Researcher: A glutamate among mostly hydrophobic neighbours marks the site where our minibinder places its only tryptophan. The target is antibiotic biosynthesis monooxygenase from Iodobacter ciconiae.

Target sequence: MVGPVSPPPSNSNKHRPHTMSMYIFATLESLPHTVEEVRAVLRNMAVSSRQEPGCLHYQLLQSAEQPTLLHVFEEYKDAESISAHQASPHYQNYRQIISDKLARQPSVTIMTSLLTDRSGH

Starting binder: SFEALANSLIEMLKKLKAVFEKKADTDPEAKAYVKLIKQLIKQIRESGDLEYIEKAYEELREAYKSGSEERAILVVLKFLWQ

Here is the predicted structure of the unmutated complex.
């Protein structure tokens, strides 16, 4: 009999758009004489950003081959979390003090995951 | 000119903002995007960097041609981090 079917088990949560993290990969290049200042600024950013409830990952990396190249890998839970990060005092302070310490505009790539590493909470 | 290009970019951003403002009362994600677009407009007005403005304009124009609100928001996010 093909009457009304019972509701299927919910597996739609696996790919709900509003729960997908956003990932940012940024590359900054310091001037030759500002590398330590840029590292210090980014380290403070990492400490403060990691305390944000919506910042799920924040990693600061330095190129082993070119020490003036610094990379930041960030993960945010949702758009509200990104908005909170952008409005934060630590982000606003970073923007003010970094502007004359870089060789060029940062390279930024925004990404979403191709793999989910969690099924629910 | 720098000013003309920046004004064109800002007008494109205002149109995108208006799309999300229609949803913002019931959609926290749309409300957050409105705030992010406002922040980018502020950064553009404060910027004197022609290359930054040119790149943002070109990428937003291409996202707008695609008709994809999602692509346009990704451009906003990219240029906020710069």
């Amino acid at each position: 009999m093909v009457g009304p079917v019972s509701p299927p088990p919910s597996n739609s949560n696996k790919h709900r758009p509003h729960t997908m993290s956003m990932y940012i990969f940024a590359t900054l290049e310091s001037l030759p004489h500002t590398v330590e200042e840029v590292r210090a600024v980014l380290r403070n950013m990492a400490v403060s950003s990691r305390q944000e409830p919506g910042c799920l990952h924040y990693q600061l990396l330095q190129s082993a081959e070119q020490p003036t190249l610094l990379h930041v890998f960030e993960e945010y839970k949702d758009a509200e979390s990104i908005s909170a990060h952008q409005a934060s005092p630590h982000y606003q302070n970073y923007r003010q003090i970094i502007s004359d310490k870089l060789a060029r505009q940062p390279s930024v790539t925004i990404m979403t995951s191709l793999l989910t590493d969690r099924s629910g909470h | 000119s720098f000013e003309a290009l920046a004004n064109s970019l800002i007008e494109m951003l205002k149109k995108l903002k208006a799309v999300f403002e229609k949803k913002a009362d019931t959609d926290p994600e749309a409300k957050a995007y409105v705030k992010l677009i406002k922040q980018l407009i502020k950064q553009i007005r404060e910027s004197g960097d022609l290359e930054y403005i040119e790149k943002a304009y070109e990428e937003l124009r291409e996202a707008y041609k695609s008709g994809s609100e999602e692509r346009a928001i990704l451009v906003v996010l990219k240029f906020l981090w710069q």

Modeller: All structures and binding outcomes here come from computed models of the complex, not from measurements.

Researcher: Briefly, what does Y64M do to binding?

Modeller: No effect is predicted, so the starting design stays. Neither tyrosine nor methionine at this position in binder helix 3 holds a steady contact with the target.

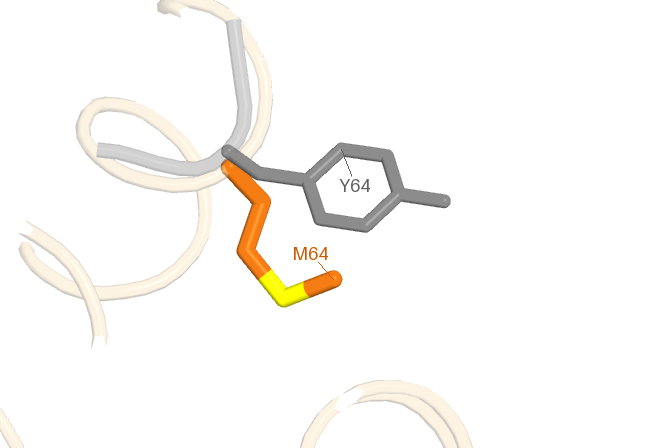
Y64M, old side chain gray and new orange, with no target residue (blue in other close-ups) near enough to draw. In every panel, a dashed line is a polar contact in that particular model; the discussion ignores those that don't recur across predictions.

Researcher: Is binding impaired by K78V/Q82K?

Modeller: Yes, severely, in the prediction. Binder Lys78 and Gln82 originally rest against target Val108, and Gln82 hydrogen-bonds with target Arg95 and Pro106. The variant cannot be placed reliably and is dropped, with neither substitution singled out.

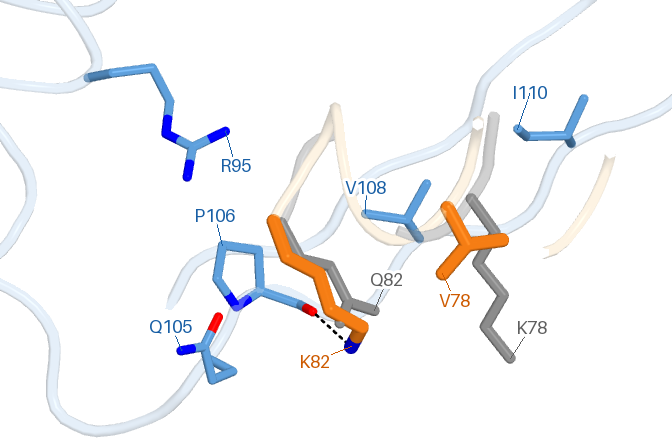
K78V/Q82K with target Arg95, Gln105, Pro106, Val108 and Ile110.

Researcher: Does binding get worse or better with K35D/K78M?

Modeller: Much worse, most likely, and the pair is discarded. Binder Lys35 only grazes target Ser83 beforehand, and the variant has no dependable pose. Both this round and the previous one remove binder Lys78, which suggests it matters, though neither isolates it.

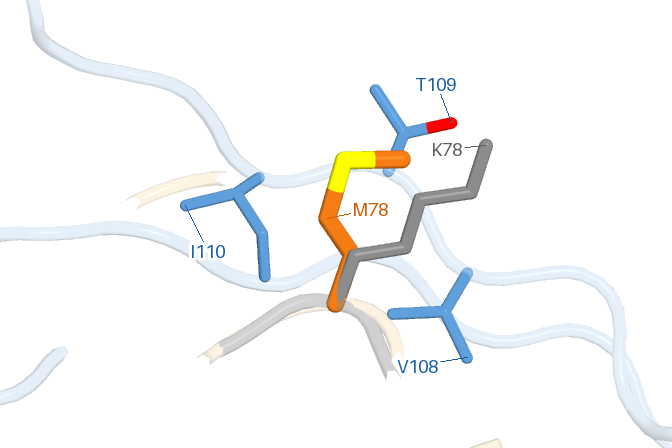
K78M laid onto the earlier pose, with target Val108, Thr109 and Ile110.

Researcher: Claim: E69A/L77I and the starting design bind about equally. True or false?

Modeller: False; the variant is predicted to bind better and becomes the best design so far. In binder helix 4, Ala69 makes a backbone-to-backbone hydrogen bond with target Pro9, where Glu69 had no steady partner. Binder Ile77 keeps leucine's contacts with target Met22 and Ile82 but loses Ile110. The pose shifts, and binder helix 1 meets target Pro4, Pro7 and Ser10. Engaging this N-terminal loop may explain the gain, but the credit belongs to the pair.

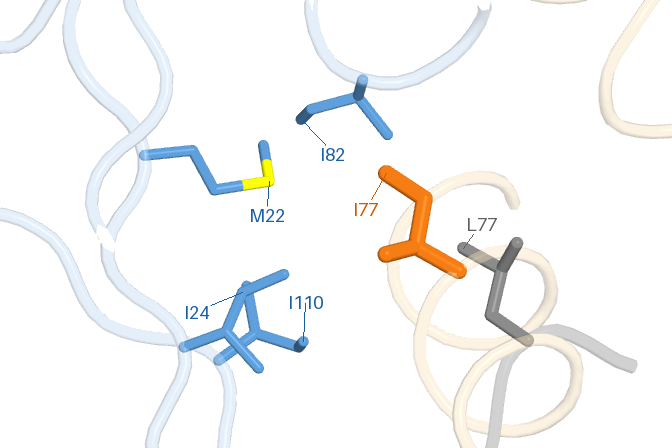
L77I with target Met22, Ile24, Ile82 and Ile110.

Researcher: In brief, Y52R/L80A and binding?

Modeller: The pair greatly impairs predicted binding and is set aside. Binder Tyr52 brushes target Gln105; arginine packs against it but brings a positive charge near target Arg95. Binder Ala80 keeps the backbone hydrogen bond to target Tyr91 but loses leucine's packing on Gln86. Repulsion and lost packing could both contribute.

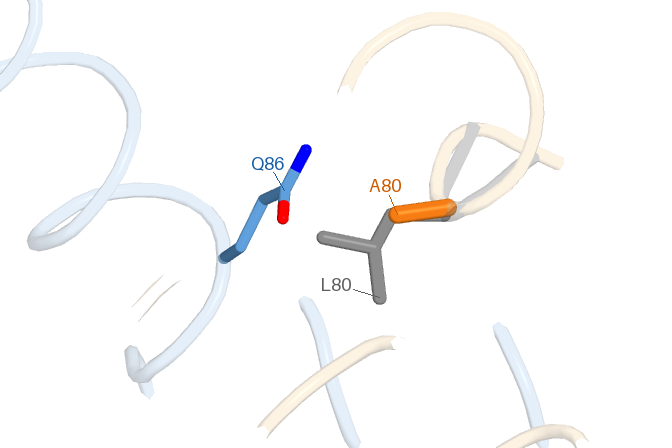
L80A with target Gln86.

Researcher: Does K15E/Y64K impair binding?

Modeller: No, modelled binding is preserved, and the best design so far stands. In that design, binder Lys15 touches target Pro7, and binder Tyr64 now lies along target Val5 through Pro8. Both replacements lose these contacts as the pose shifts, so that packing appears dispensable.

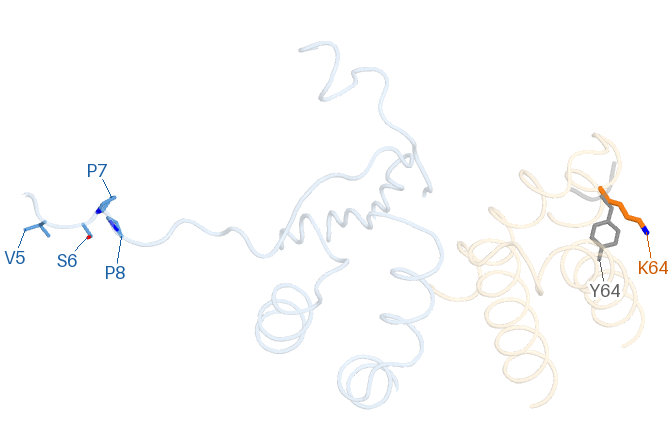
Y64K with target Val5, Ser6, Pro7 and Pro8.

Researcher: Can you tell me whether binding gets worse or better with W81F?

Modeller: Better, the prediction says, and it is carried forward. In binder helix 4, Phe81 retains tryptophan's packing on target Ile24, Ile82, His85 and Val108, while giving up Tyr76, Gln86 and the hydrogen bond to Glu74. Meanwhile binder Lys35 gains a salt bridge with target Glu80, and binder Gln39 hydrogen-bonds to target Ser83. The smaller ring may let helix 2 settle against the target.

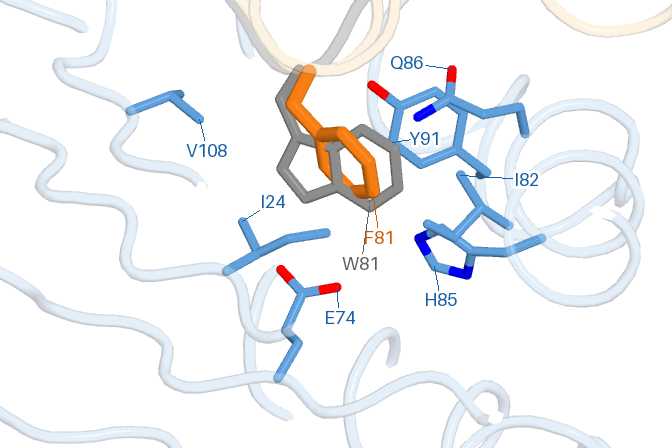
W81F with target Ile24, Glu74, Ile82, His85 and Val108.

Researcher: True or false: Q39I/Y64M binds about as well as the best design so far.

Modeller: False; it is expected to bind worse and is not kept. Binder Ile39 touches target Gln86 but cannot make glutamine's hydrogen bonds to Ser83. Binder Met64 loses tyrosine's hold on the target's N-terminal loop, and the pose moves.

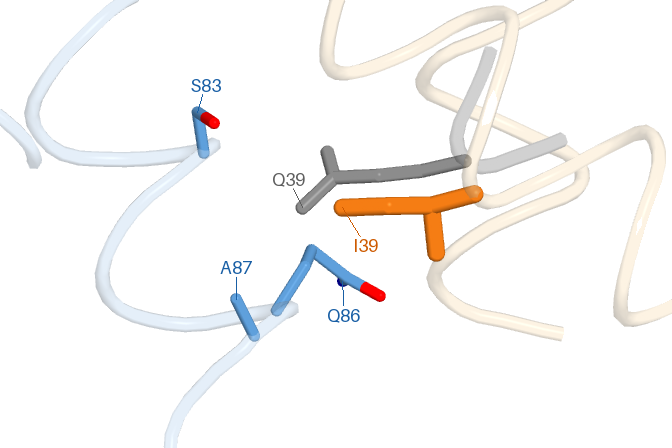
Q39I with target Ser83, Gln86 and Ala87.

Researcher: Briefly, Q39I alone?

Modeller: It impairs predicted binding, so binder Gln39 stays. Its amide bonds to both the side chain and backbone of target Ser83, whereas isoleucine merely skims Ser83 and Gln86. This substitution suffices for a loss, probably because that polar patch needs a hydrogen-bonding partner.

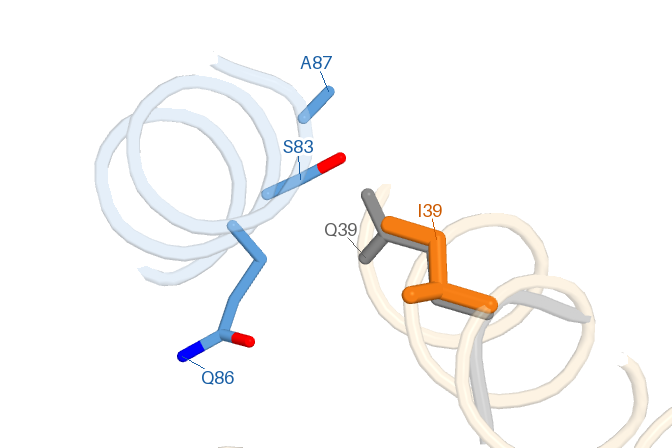
Q39I beside target Ser83, Gln86 and Ala87.

Researcher: Is binding impaired by F20W?

Modeller: No, it is preserved in the model. In binder helix 1, Phe20 hardly reaches target Ser10. Tryptophan packs against it without evident benefit, so phenylalanine remains.

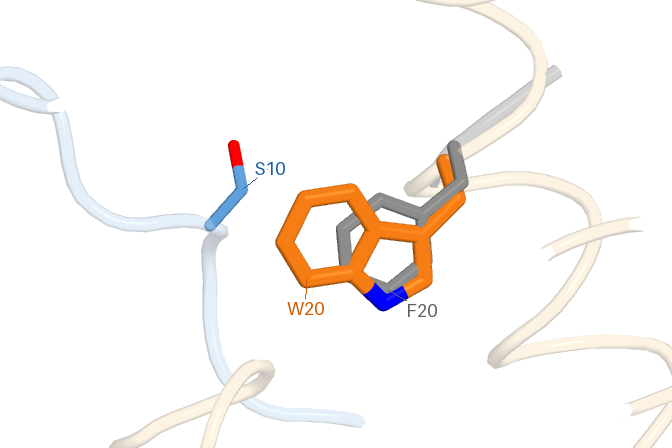
F20W with target Ser10.

Researcher: Is binding worse or better with V19I?

Modeller: Most likely neither. Binder Val19 already rests on target Pro7, and the slightly larger isoleucine does the same job in the model. Valine stays.

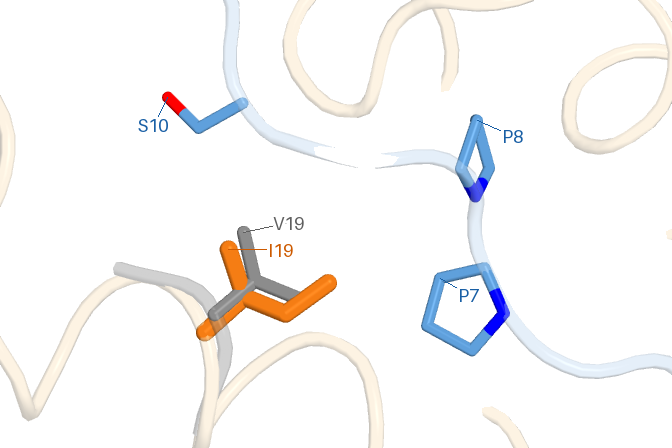
V19I with target Pro7, Pro8 and Ser10.

Researcher: Claim: D49L/Y64I and the best design so far bind about equally. True?

Modeller: True, as computed, and the pair is not adopted. The binder's loop residue Asp49 grazes target Gln105, while leucine has no steady contact. Binder Ile64 lets go of target Val5 through Pro8 and the pose shifts, again suggesting that tyrosine's packing is optional.

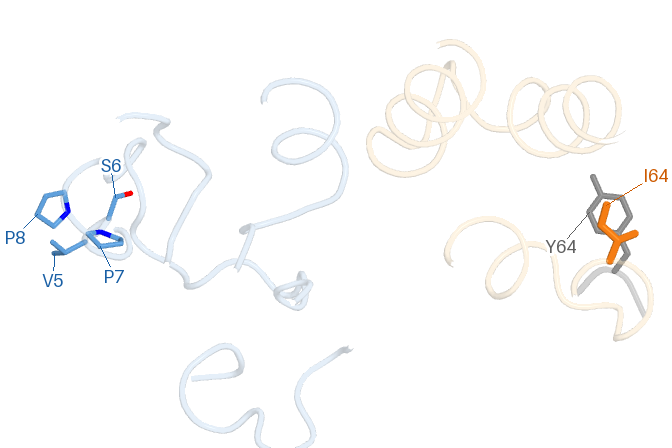
Y64I with target Val5, Ser6, Pro7 and Pro8.

Researcher: In short, what does L36A/S68T do?

Modeller: It sharply impairs predicted binding and is dropped. Binder Leu36 sits against target Ile82 and Ser83, while binder Ser68 only brushes target Pro8, Pro9 and Asn11. No trustworthy pose emerges for the variant. Losing leucine's bulk is a plausible cause, but the threonine could also contribute.

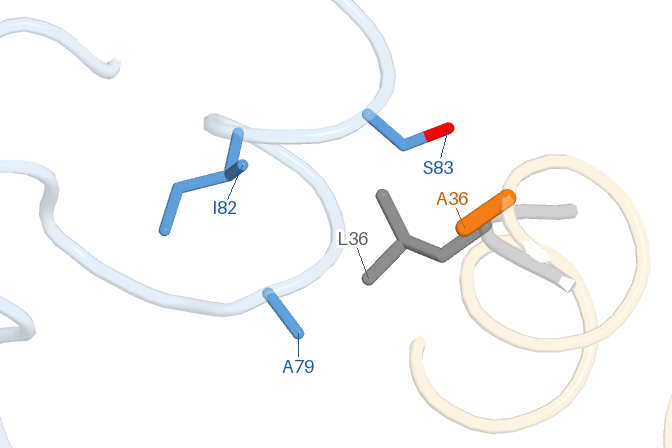
L36A with target Ala79, Ile82 and Ser83.

Researcher: Does E29N impair binding?

Modeller: Yes, according to the prediction, so Glu29 stays in binder helix 2. Glutamate lightly touches target Thr19, and asparagine lightly touches Ala79. Such faint contacts do not explain the loss.

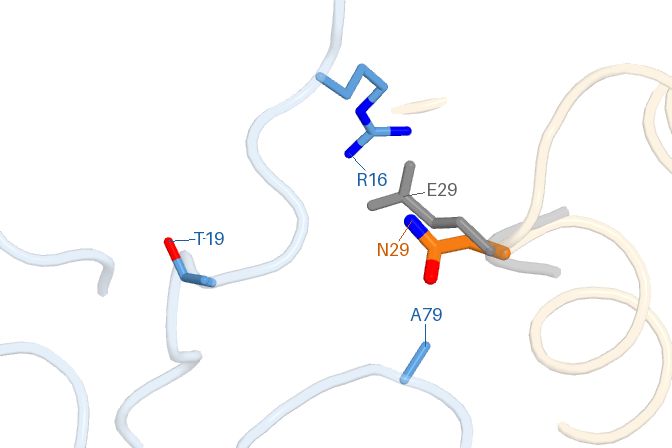
E29N with target Arg16, Thr19 and Ala79.

Researcher: Does E29F/Y52L make binding worse or better?

Modeller: Far worse, the model suggests, and neither is kept. Binder Phe29 packs against target Thr19 more than glutamate does, and binder Leu52, like tyrosine, skims target Gln105. The pose shifts and binder helix 1 loses contacts with target Pro7 and Ser10. D49L/Y64I tolerates those same losses, so the cause is unclear.

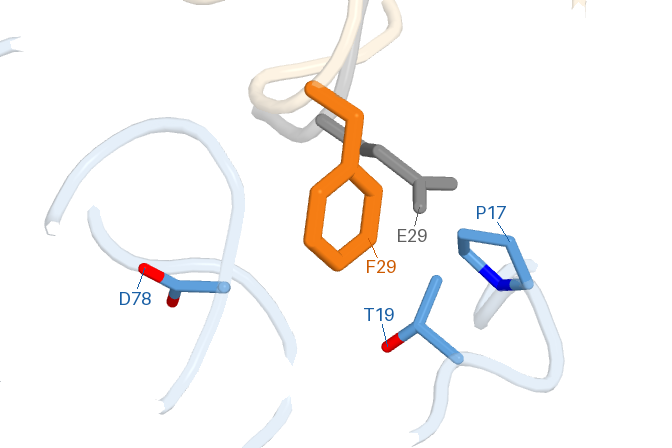
E29F with target Pro17, Thr19 and Asp78.

Researcher: Claim: A32G/V34I binds about as well as the best design so far. True or false?

Modeller: False; predicted binding improves, and both substitutions are carried forward. In binder helix 2, Ala32 packs against target Ala79 and Glu80, which glycine only grazes. Position 34 has no steady target contact either way. Nearby, binder Pro28 gains target Thr19, and binder Glu29 meets target Asp78 despite their like charges. Removing a methyl group may let this end of the helix reseat, but neither substitution is tested alone.

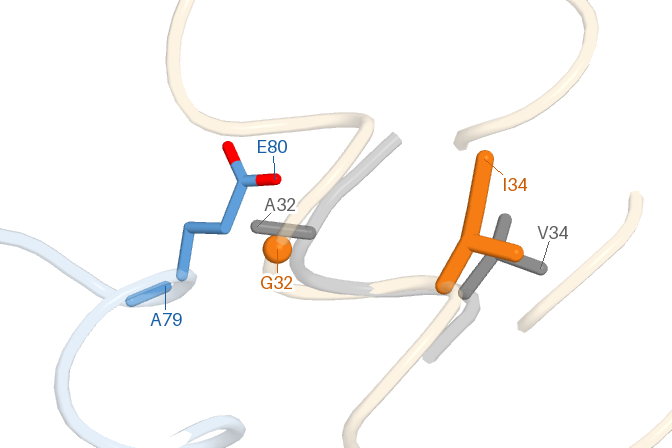
A32G/V34I with target Ala79 and Glu80.

Researcher: Briefly, F20W on this design?

Modeller: No effect is expected, and binder Phe20 stays. Either ring scarcely touches target Ser10. Binder Asp27 gains a salt bridge with target Arg16, while binder Lys35 loses packing on target Glu80.

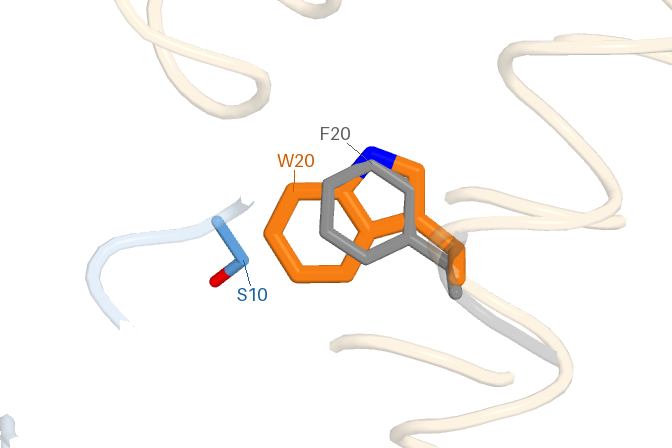
F20W beside target Ser10.

Researcher: Is binding impaired by V19I on this design?

Modeller: No, predicted binding holds, and valine is retained. Binder Ile19 loses valine's contact with target Pro7, while binder Lys78 regains packing on target Val108.

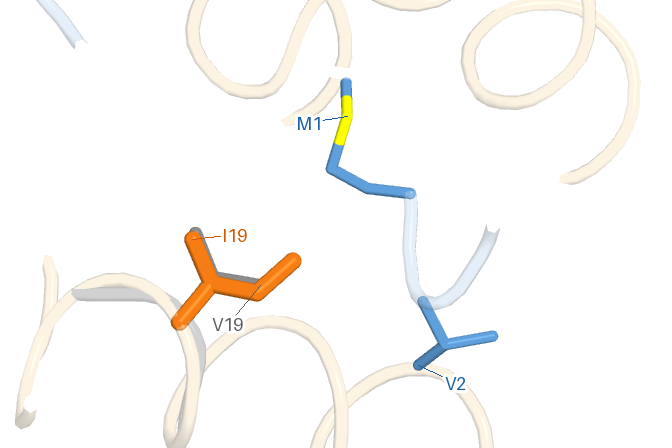
V19I, with the old binder laid onto the new pose, and target Met1 and Val2.

Researcher: Which design is best overall?

Modeller: The one carrying A32G/V34I/E69A/L77I/W81F. It is predicted to bind far better than the start, with a confidently modelled interface.

Final binder: SFEALANSLIEMLKKLKAVFEKKADTDPEAKGYIKLIKQLIKQIRESGDLEYIEKAYEELREAYKSGSAERAILVVIKFLFQ

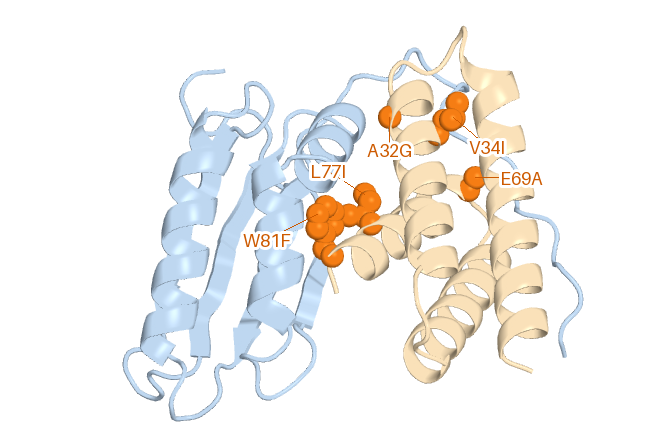
The final complex, target pale blue and binder pale orange, with side chains that differ from the start as orange spheres.

Researcher: What does this target want from a binder?

Modeller: The predictions favor a hydrophobic centre on binder helix 4. Phe81, preferred over tryptophan, sits among target Ile24, Ile82, His85, Tyr91 and Val108. Beside it, binder Ile77 covers target Met22, Ile82 and Ile110 in the final model, and binder Leu80 lies against target Gln86.

On binder helix 2, they favor a hydrogen-bonding Gln39 facing target Ser83, and glutamate over asparagine at position 29. The final model also has binder Leu36 against target Ile82, and binder Lys31 and Lys35 in salt bridges with target Glu80. The binder's Gly32 with Ile34, and Ala69 with Ile77, are supported only as pairs. Along the target's N-terminal loop, extra bulk at binder positions 19 and 20 brings no predicted gain, and position 64 tolerates several side chains.

The predictions argue against isoleucine at binder position 39. On the weaker evidence of paired substitutions, they also discourage replacing binder Lys78 or Tyr52, shrinking binder Leu36 or Leu80 to alanine, and putting positive charge beside target Arg95.